A binder for this site on a bacterial GIY-YIG domain-containing protein has to match an irregular, chemically mixed surface built largely from loops. Nonpolar leucine, tryptophan and proline side chains lie among charged residues and backbone groups, so covering the former risks taking water away from the latter without supplying new partners.

Target sequence: MIRLGSLAGYAFSGPRLLAGWAPPAEPGVYAILYKPEPERERYAVVYVGHADDLTAEGLPLRHPRAHCWTQRAGGKWRLHVATLSIPGGTRGHREMVAEELISMYTPHCNAERYDGSWREEWIL

Starting design, a minibinder of 63 residues: RRRRPISEAEGRRIFAWISREGASSASEINRAILAAPFLRSRAARLDALHFVFREQGFPDRFQ

Computed backbone of the complex, before any changes:
């Protein structure tokens, strides 16, 4: 379990290695992560998304942004995923959580302009 | 002497197993690889371990 967000935050399930991960057939918020220092259990957030069906996003590595994730992490085998299930939640609720996390972490791969020179990320 | 690289398909299978086990630390990954039913020989387990440790950037436990 990893907490994302300010103060109490949101309790995400995972992190798990992304390559080979099977997304569940359910709605959710998802965060794509990597460890800048492999031996430490500290994660940087490189992307936040949401879906009405997590299987419809092209996860794990057929996602439209997967190249950005891979470049940022230094390889696809270094990527991790964490998910948040909001039982009974709506699309609007998931959108609001995702927007909050994007605003807080400014993930490199959510930005329209990512060219490899952007370096500011939250490390958890 | 390492002569057999891990293929893309083999790598995805190994990582799918590790992900399913929820392993992230070097010791957790080592235990997950030892428990993998599709890795049937000591050589296969050592190849998988070396591959994962190299790709994760952990210190090489085998040289």
């Amino acid at each position: 379990m990893i907490r994302l967000g300010s103060l109490a935050g949101y309790a995400f399930s995972g992190p798990r290695l992304l390559a080979g991960w099977a997304p569940p057939a359910e709605p959710g918020v998802y965060a794509i992560l990597y460890k800048p220092e492999p031996e430490r259990e500290r994660y940087a957030v490189v992307y936040v998304g949401h879906a009405d069906d997590l299987t419809a996003e092209g996860l794990p590595l057929r996602h439209p942004r997967a190249h950005c994730w891979t470049q940022r992490a230094g390889g696809k085998w270094r990527l991790h995923v964490a998910t948040l299930s909001i039982p009974g939640g709506t699309r609007g609720h998931r959108e609001m959580v995702a927007e909050e996390l994007i605003s807080m972490y400014t993930p490199h791969c959510n930005a329209e302009r990512y060219d490899g020179s952007w370096r500011e990320e939250w490390i958890l | 002497r390492r002569r057999r690289p891990i293929s893309e398909a083999e790598g995805r299978r190994i990582f799918a197993w590790i992900s399913r086990e929820g392993a992230s630390s070097a010791s957790e990954i080592n235990r997950a690889i030892l428990a993998a039913p599709f890795l049937r020989s000591r050589a296969a387990r050592l190849d998988a371990l070396h591959f994962v440790f190299r790709e994760q950037g952990f210190p090489d436990r085998f040289q």

All structures, and every judgment that a substitution strengthens, weakens or preserves binding, come from computation rather than measurement. Each step is compared with the parent, the best design up to that point.

## Step 1: I18L

I18L, in the binder's first helix, gives a large predicted gain and becomes the parent. Both isomers rest against target L17, but elsewhere binder S24 gains a hydrogen bond to target Y43, and binder E55 a backbone hydrogen bond to target R78. Leucine branches farther from the backbone and generally suits helices better, which may help the whole binder settle into place.

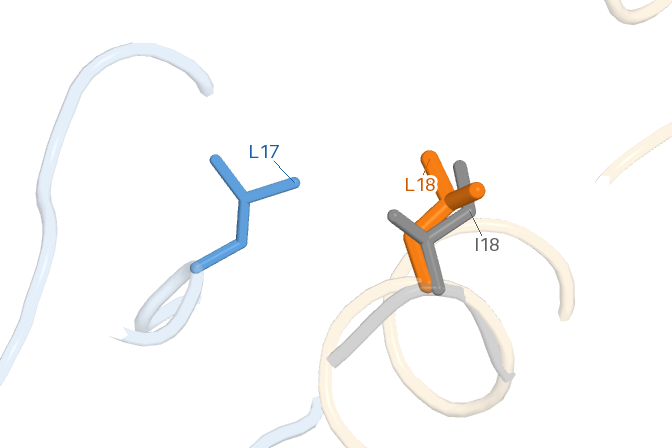
I18L beside target L17, with the old side chain in gray, the new one in orange and the target in blue. In every panel, a dashed line is a polar contact in that particular model; the text follows the consensus of the predictions, so the two can differ.

## Step 2: F15I and A23V

Together, F15I and A23V rank far worse than the parent. Binder I15 still meets target L17, A19 and W77, while loop position 23 only grazes target L17 as either residue. Isoleucine may fill the space less well than a flat ring, although the effects of the two substitutions cannot be separated.

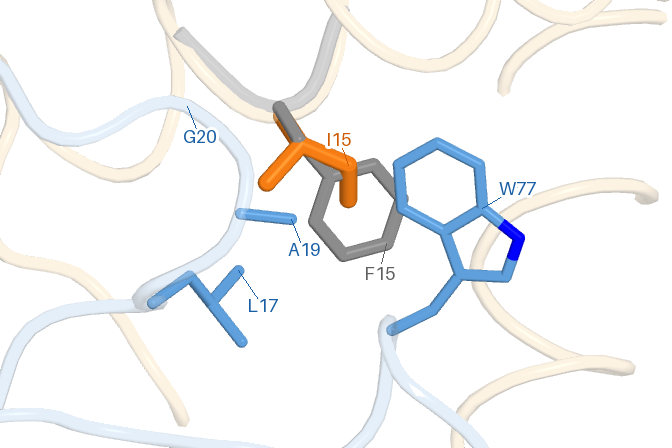
F15I among target L17, A19, G20 and W77.

## Step 3: E8Y and F15W

The first-helix pair E8Y and F15W comes out far behind in the prediction. Binder position 8 trades its salt bridge with target K76 for packing against K76 and W77. Binder W15 keeps the phenylalanine's partners and adds a hydrogen bond to the target W77 backbone, but hydrogen bonds to target R16, E41 and R78 disappear elsewhere. The added bulk may shift the binder.

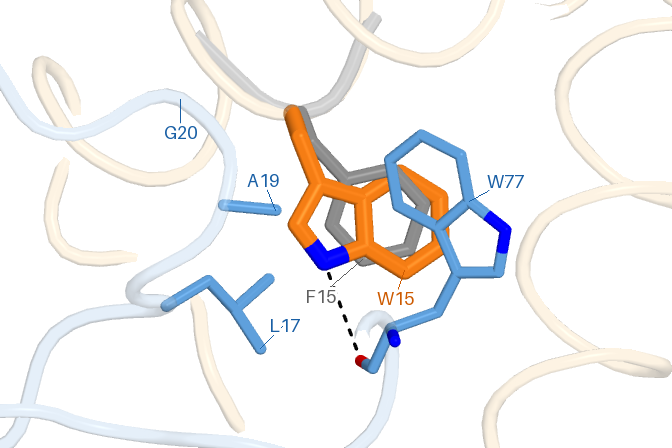
F15W with target L17, A19, G20 and W77.

## Step 4: F51E

F51E, in the binder's third helix, is computed to be strongly unfavorable. The phenylalanine lies against target W77, whereas glutamate finds no lasting partner. The likely cost is the loss of nonpolar cover for the tryptophan ring.

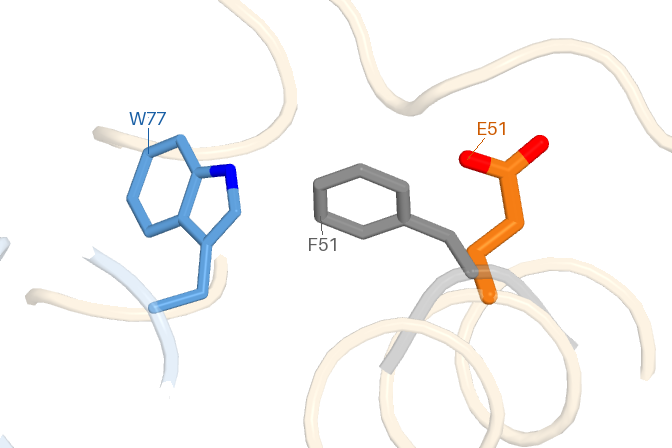
F51E next to target W77.

## Step 5: R12F and F58L

With R12F and F58L, predicted binding is stronger, and both are carried forward. In the binder's first helix, R12 reaches only target W77, while F12 also engages A19, L61 and K76. An uncharged ring plausibly suits this patch, where even lysine offers a hydrocarbon stretch. Binder loop position 58 keeps its contacts with target P38 and E39.

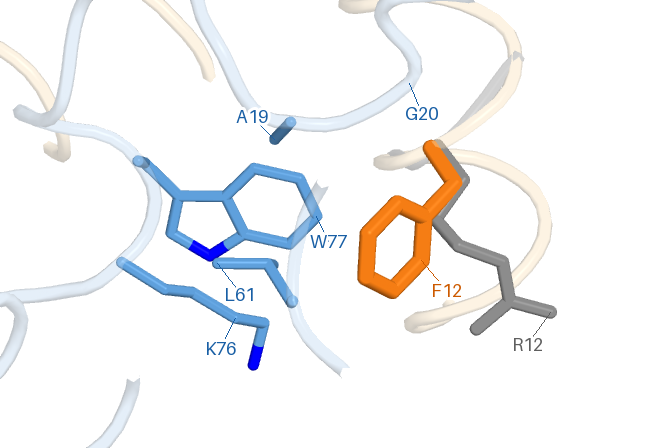
R12F among target A19, G20, L61, K76 and W77.

## Step 6: F12A and S19D

Combining F12A with S19D brings a large predicted loss, and the binder cannot be placed reliably. In the parent, F12 covers the patch around target W77, while S19, on the same helix, hydrogen-bonds to target R16 and the L17 backbone. Removing the ring or replacing the hydroxyl with a charge could each be responsible.

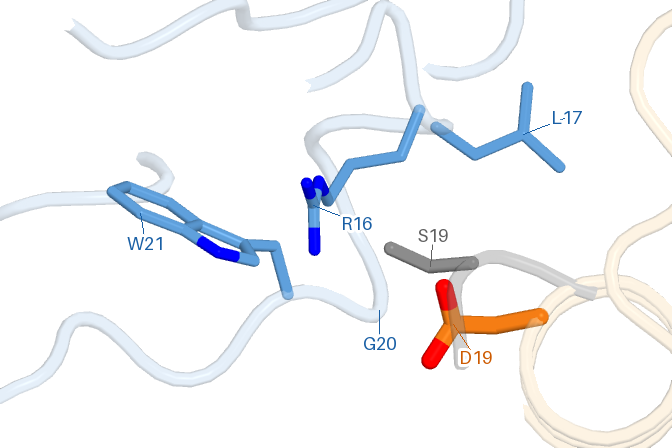
S19D near target R16, L17, G20 and W21.

## Step 7: E55F

The third-helix substitution E55F ranks far worse. Phenylalanine packs against target W77 and R78, but the backbone hydrogen bond to R78 is gone. Binder R20 also loses its bond to target R16, and binder S24 its bonds to target K35 and E41, suggesting that accommodating the ring disturbs distant parts of the interface.

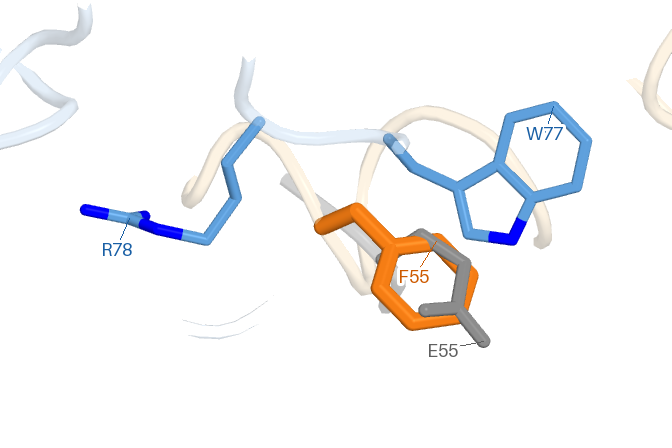
E55F beside target W77 and R78.

## Step 8: A23K and L58P

Predicted binding is much weaker with the loop substitutions A23K and L58P. No dependable bound arrangement emerges, so new contacts cannot explain the result. The parent's A23 only brushes target L17, while its L58 rests on target P38 and E39. Proline may distort its loop, though the added lysine could also contribute.

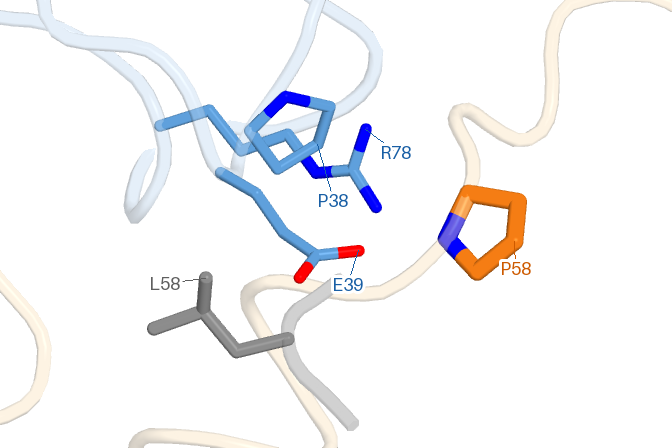
L58P near target P38, E39 and R78, with the variant overlaid on the parent's pose.

## Step 9: L58F

The reversion L58F ranks about level with the parent, which keeps leucine. Either side chain lies against target P38 and E39. Since this variant retains binder F12, the predicted gain in step 5 appears to come mainly from R12F.

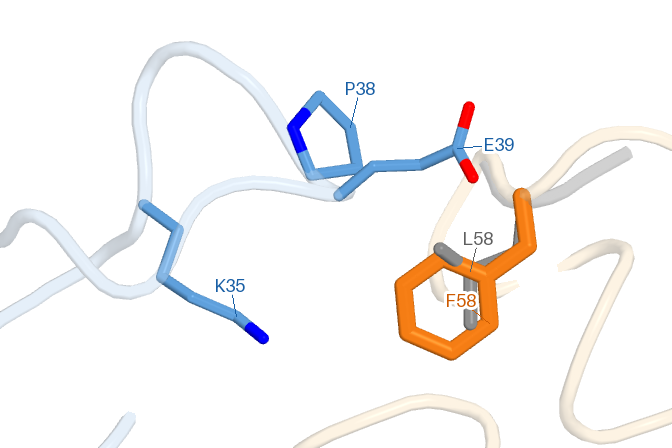
L58F with target K35, P38 and E39.

## Step 10: F15T and L18V

F15T with L18V comes out behind in the prediction. Binder T15 still touches target L17, A19 and W77, and binder V18 still touches L17, but hydrogen bonds to target R16 and E41 are lost elsewhere. Both replacements are smaller and branch next to the backbone, so looser packing or a less stable helix may be at fault.

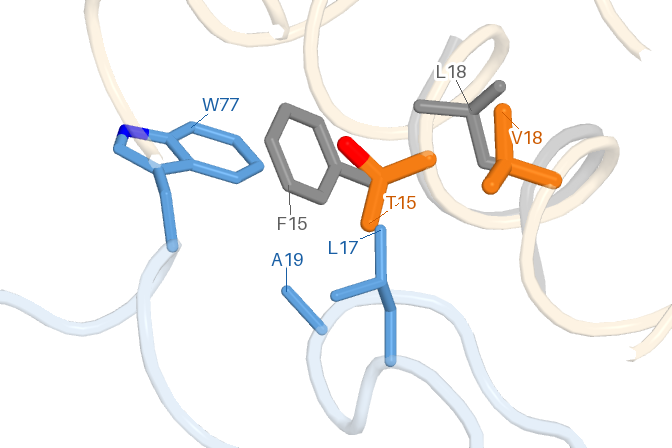
F15T and L18V facing target L17, A19 and W77.

## Step 11: S24T

S24T is computed to be favorable and joins the parent. Threonine preserves this binder loop's backbone hydrogen bond to target K35 and its hydrogen bonds to target E41 and Y43. It also reaches target H80, while binder S25 now leans on E41. The extra methyl group seems to add packing without sacrificing the hydroxyl's role.

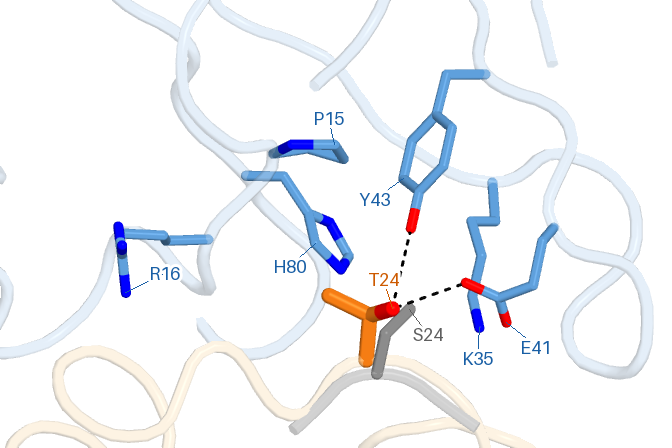
S24T among target P15, R16, K35, E41, Y43 and H80.

## Step 12: S19W

S19W produces a predicted loss. Tryptophan spreads over target R16, L17, G20, W21 and V81 but gives up serine's hydrogen bond to the L17 backbone. Binder A16, L18 and R20 also lose contacts, as though the large ring props the first helix away from the target.

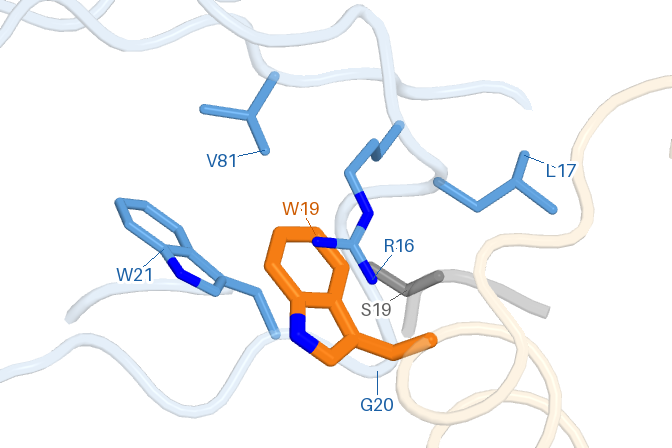
S19W with target R16, L17, G20, W21 and V81.

## Step 13: T24H and L58M

The variant carrying T24H and L58M ranks worse. Histidine keeps threonine's hydrogen-bond partners but packs against target P15 instead of H80, and methionine holds target P38 while releasing E39. Either packing change could matter, and a new salt bridge from binder R61 to target E39 apparently does not compensate.

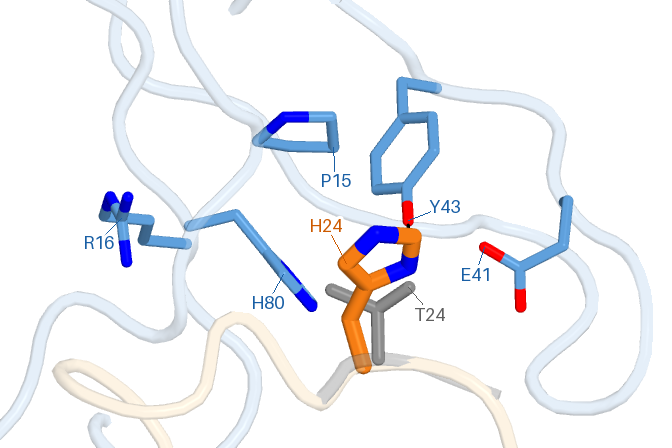
T24H among target P15, R16, E41, Y43 and H80.

## Step 14: E8S

E8S leaves predicted binding essentially unchanged, and the parent retains glutamate. Serine gives up both the packing and the salt bridge with target K76, and only skims target W77. The ion pair seems to contribute little, as is common where water competes for the charges.

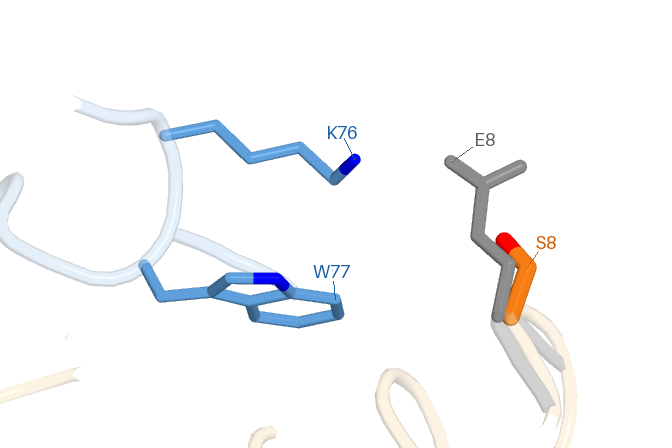
E8S near target K76 and W77.

## Step 15: F15M and E21R

A large predicted loss follows from F15M and E21R, with no trustworthy placement of the binder. The parent's F15 spans target L17, A19 and W77, whereas its E21 scarcely reaches target R16. Flexible methionine may replace the ring poorly, or the new arginine may repel R16; the pair does not distinguish these possibilities.

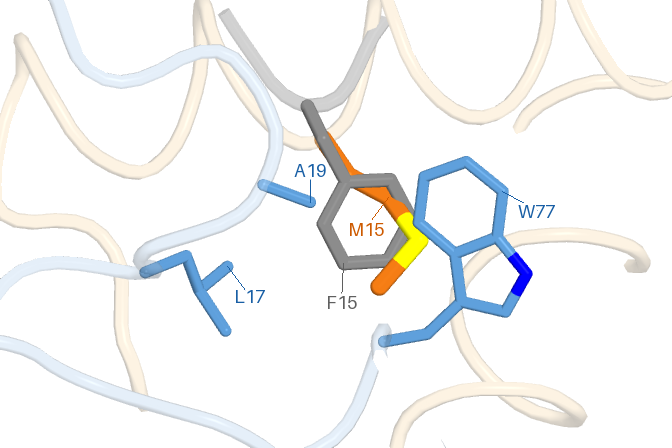
F15M beside target L17, A19 and W77, with the variant superimposed on the parent's pose.

## Step 16: S19V

Predicted binding is weaker with S19V. Valine contacts target L17, G20 and W21, but this position's hydrogen bonds to R16 and L17 vanish. Binder R20 also loses its bond to target R16, and binder T24 its contacts with target Y43 and H80. As with tryptophan, nonpolar contact seems a poor exchange for a small hydroxyl-bearing side chain.

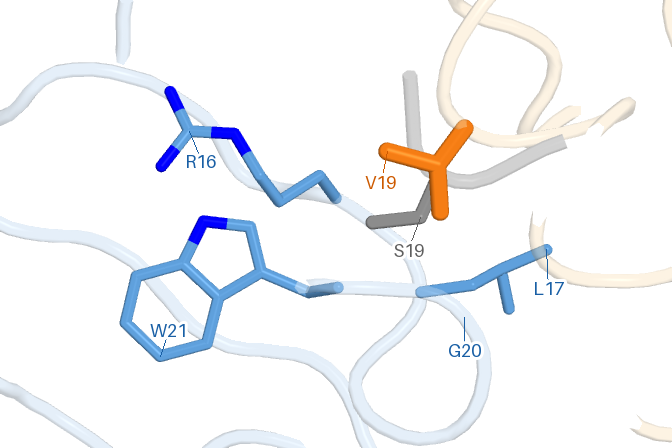
S19V against target R16, L17, G20 and W21.

## Step 17: A16G and L18P

A16G and L18P together are computed to be highly unfavorable, leaving the bound geometry uncertain. In the parent, these positions touch target G20 and L17, respectively. Glycine and proline both tend to destabilize helices, so disruption of the first helix is a reasonable inference.

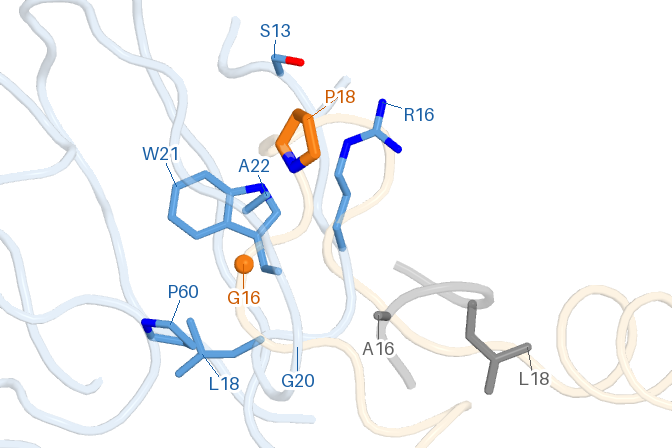
Binder A16G and L18P, overlaid on the parent's pose, with target residues including R16, G20 and W21.

## Step 18: L18Y and E55F

L18Y paired with E55F falls far behind in the prediction and yields no reliable complex. The parent's L18 meets target L17, and its E55 engages target W77 and R78. E55F alone causes a large predicted loss in step 7, so this result says little about tyrosine.

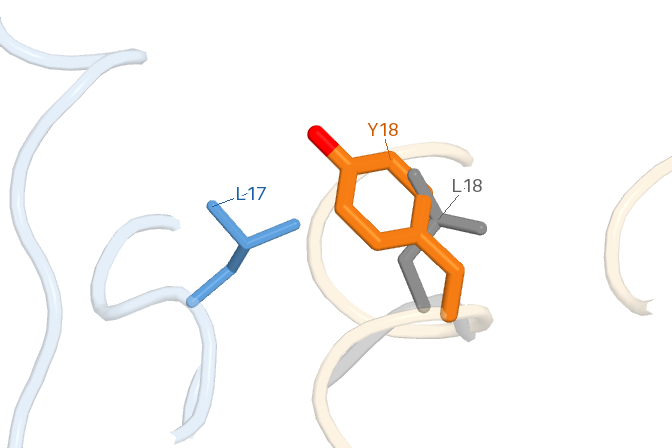
L18Y beside target L17, with the variant placed in the parent's pose.

## The resulting design and the site's preferences

The best design overall carries R12F, I18L, S24T and F58L and ranks far better than the start: RRRRPISEAEGFRIFAWLSREGATSASEINRAILAAPFLRSRAARLDALHFVFREQGLPDRFQ

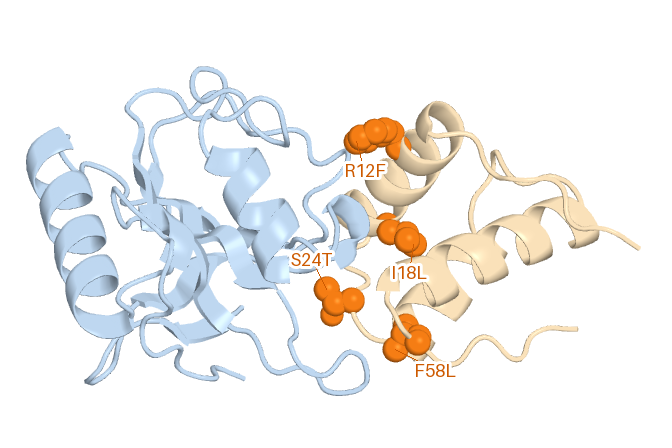
The final complex, with the target in pale blue, the binder in pale orange and side chains that differ from the start as orange spheres.

The predictions favor a nonpolar binder face over target L17, A19 and W77, with phenylalanine at binder positions 12, 15 and 51 and leucine at 18. The case for F15 is less direct, because every replacement comes with a second substitution.

Around this face, they favor small hydroxyl-bearing binder residues: serine at 19 to bond with the target L17 backbone, and threonine at 24 to engage target K35, E41, Y43 and H80. At binder position 55, beside target W77 and R78, glutamate is much preferred to phenylalanine. There is more freedom at binder position 8, which accepts glutamate or serine, and at 58, which accepts leucine or phenylalanine.

The predictions argue against a negative charge at binder position 51, larger nonpolar side chains at 19 and, more tentatively, helix-breaking residues in the first helix. They favor added packing against this target when the surrounding hydrogen bonds stay intact.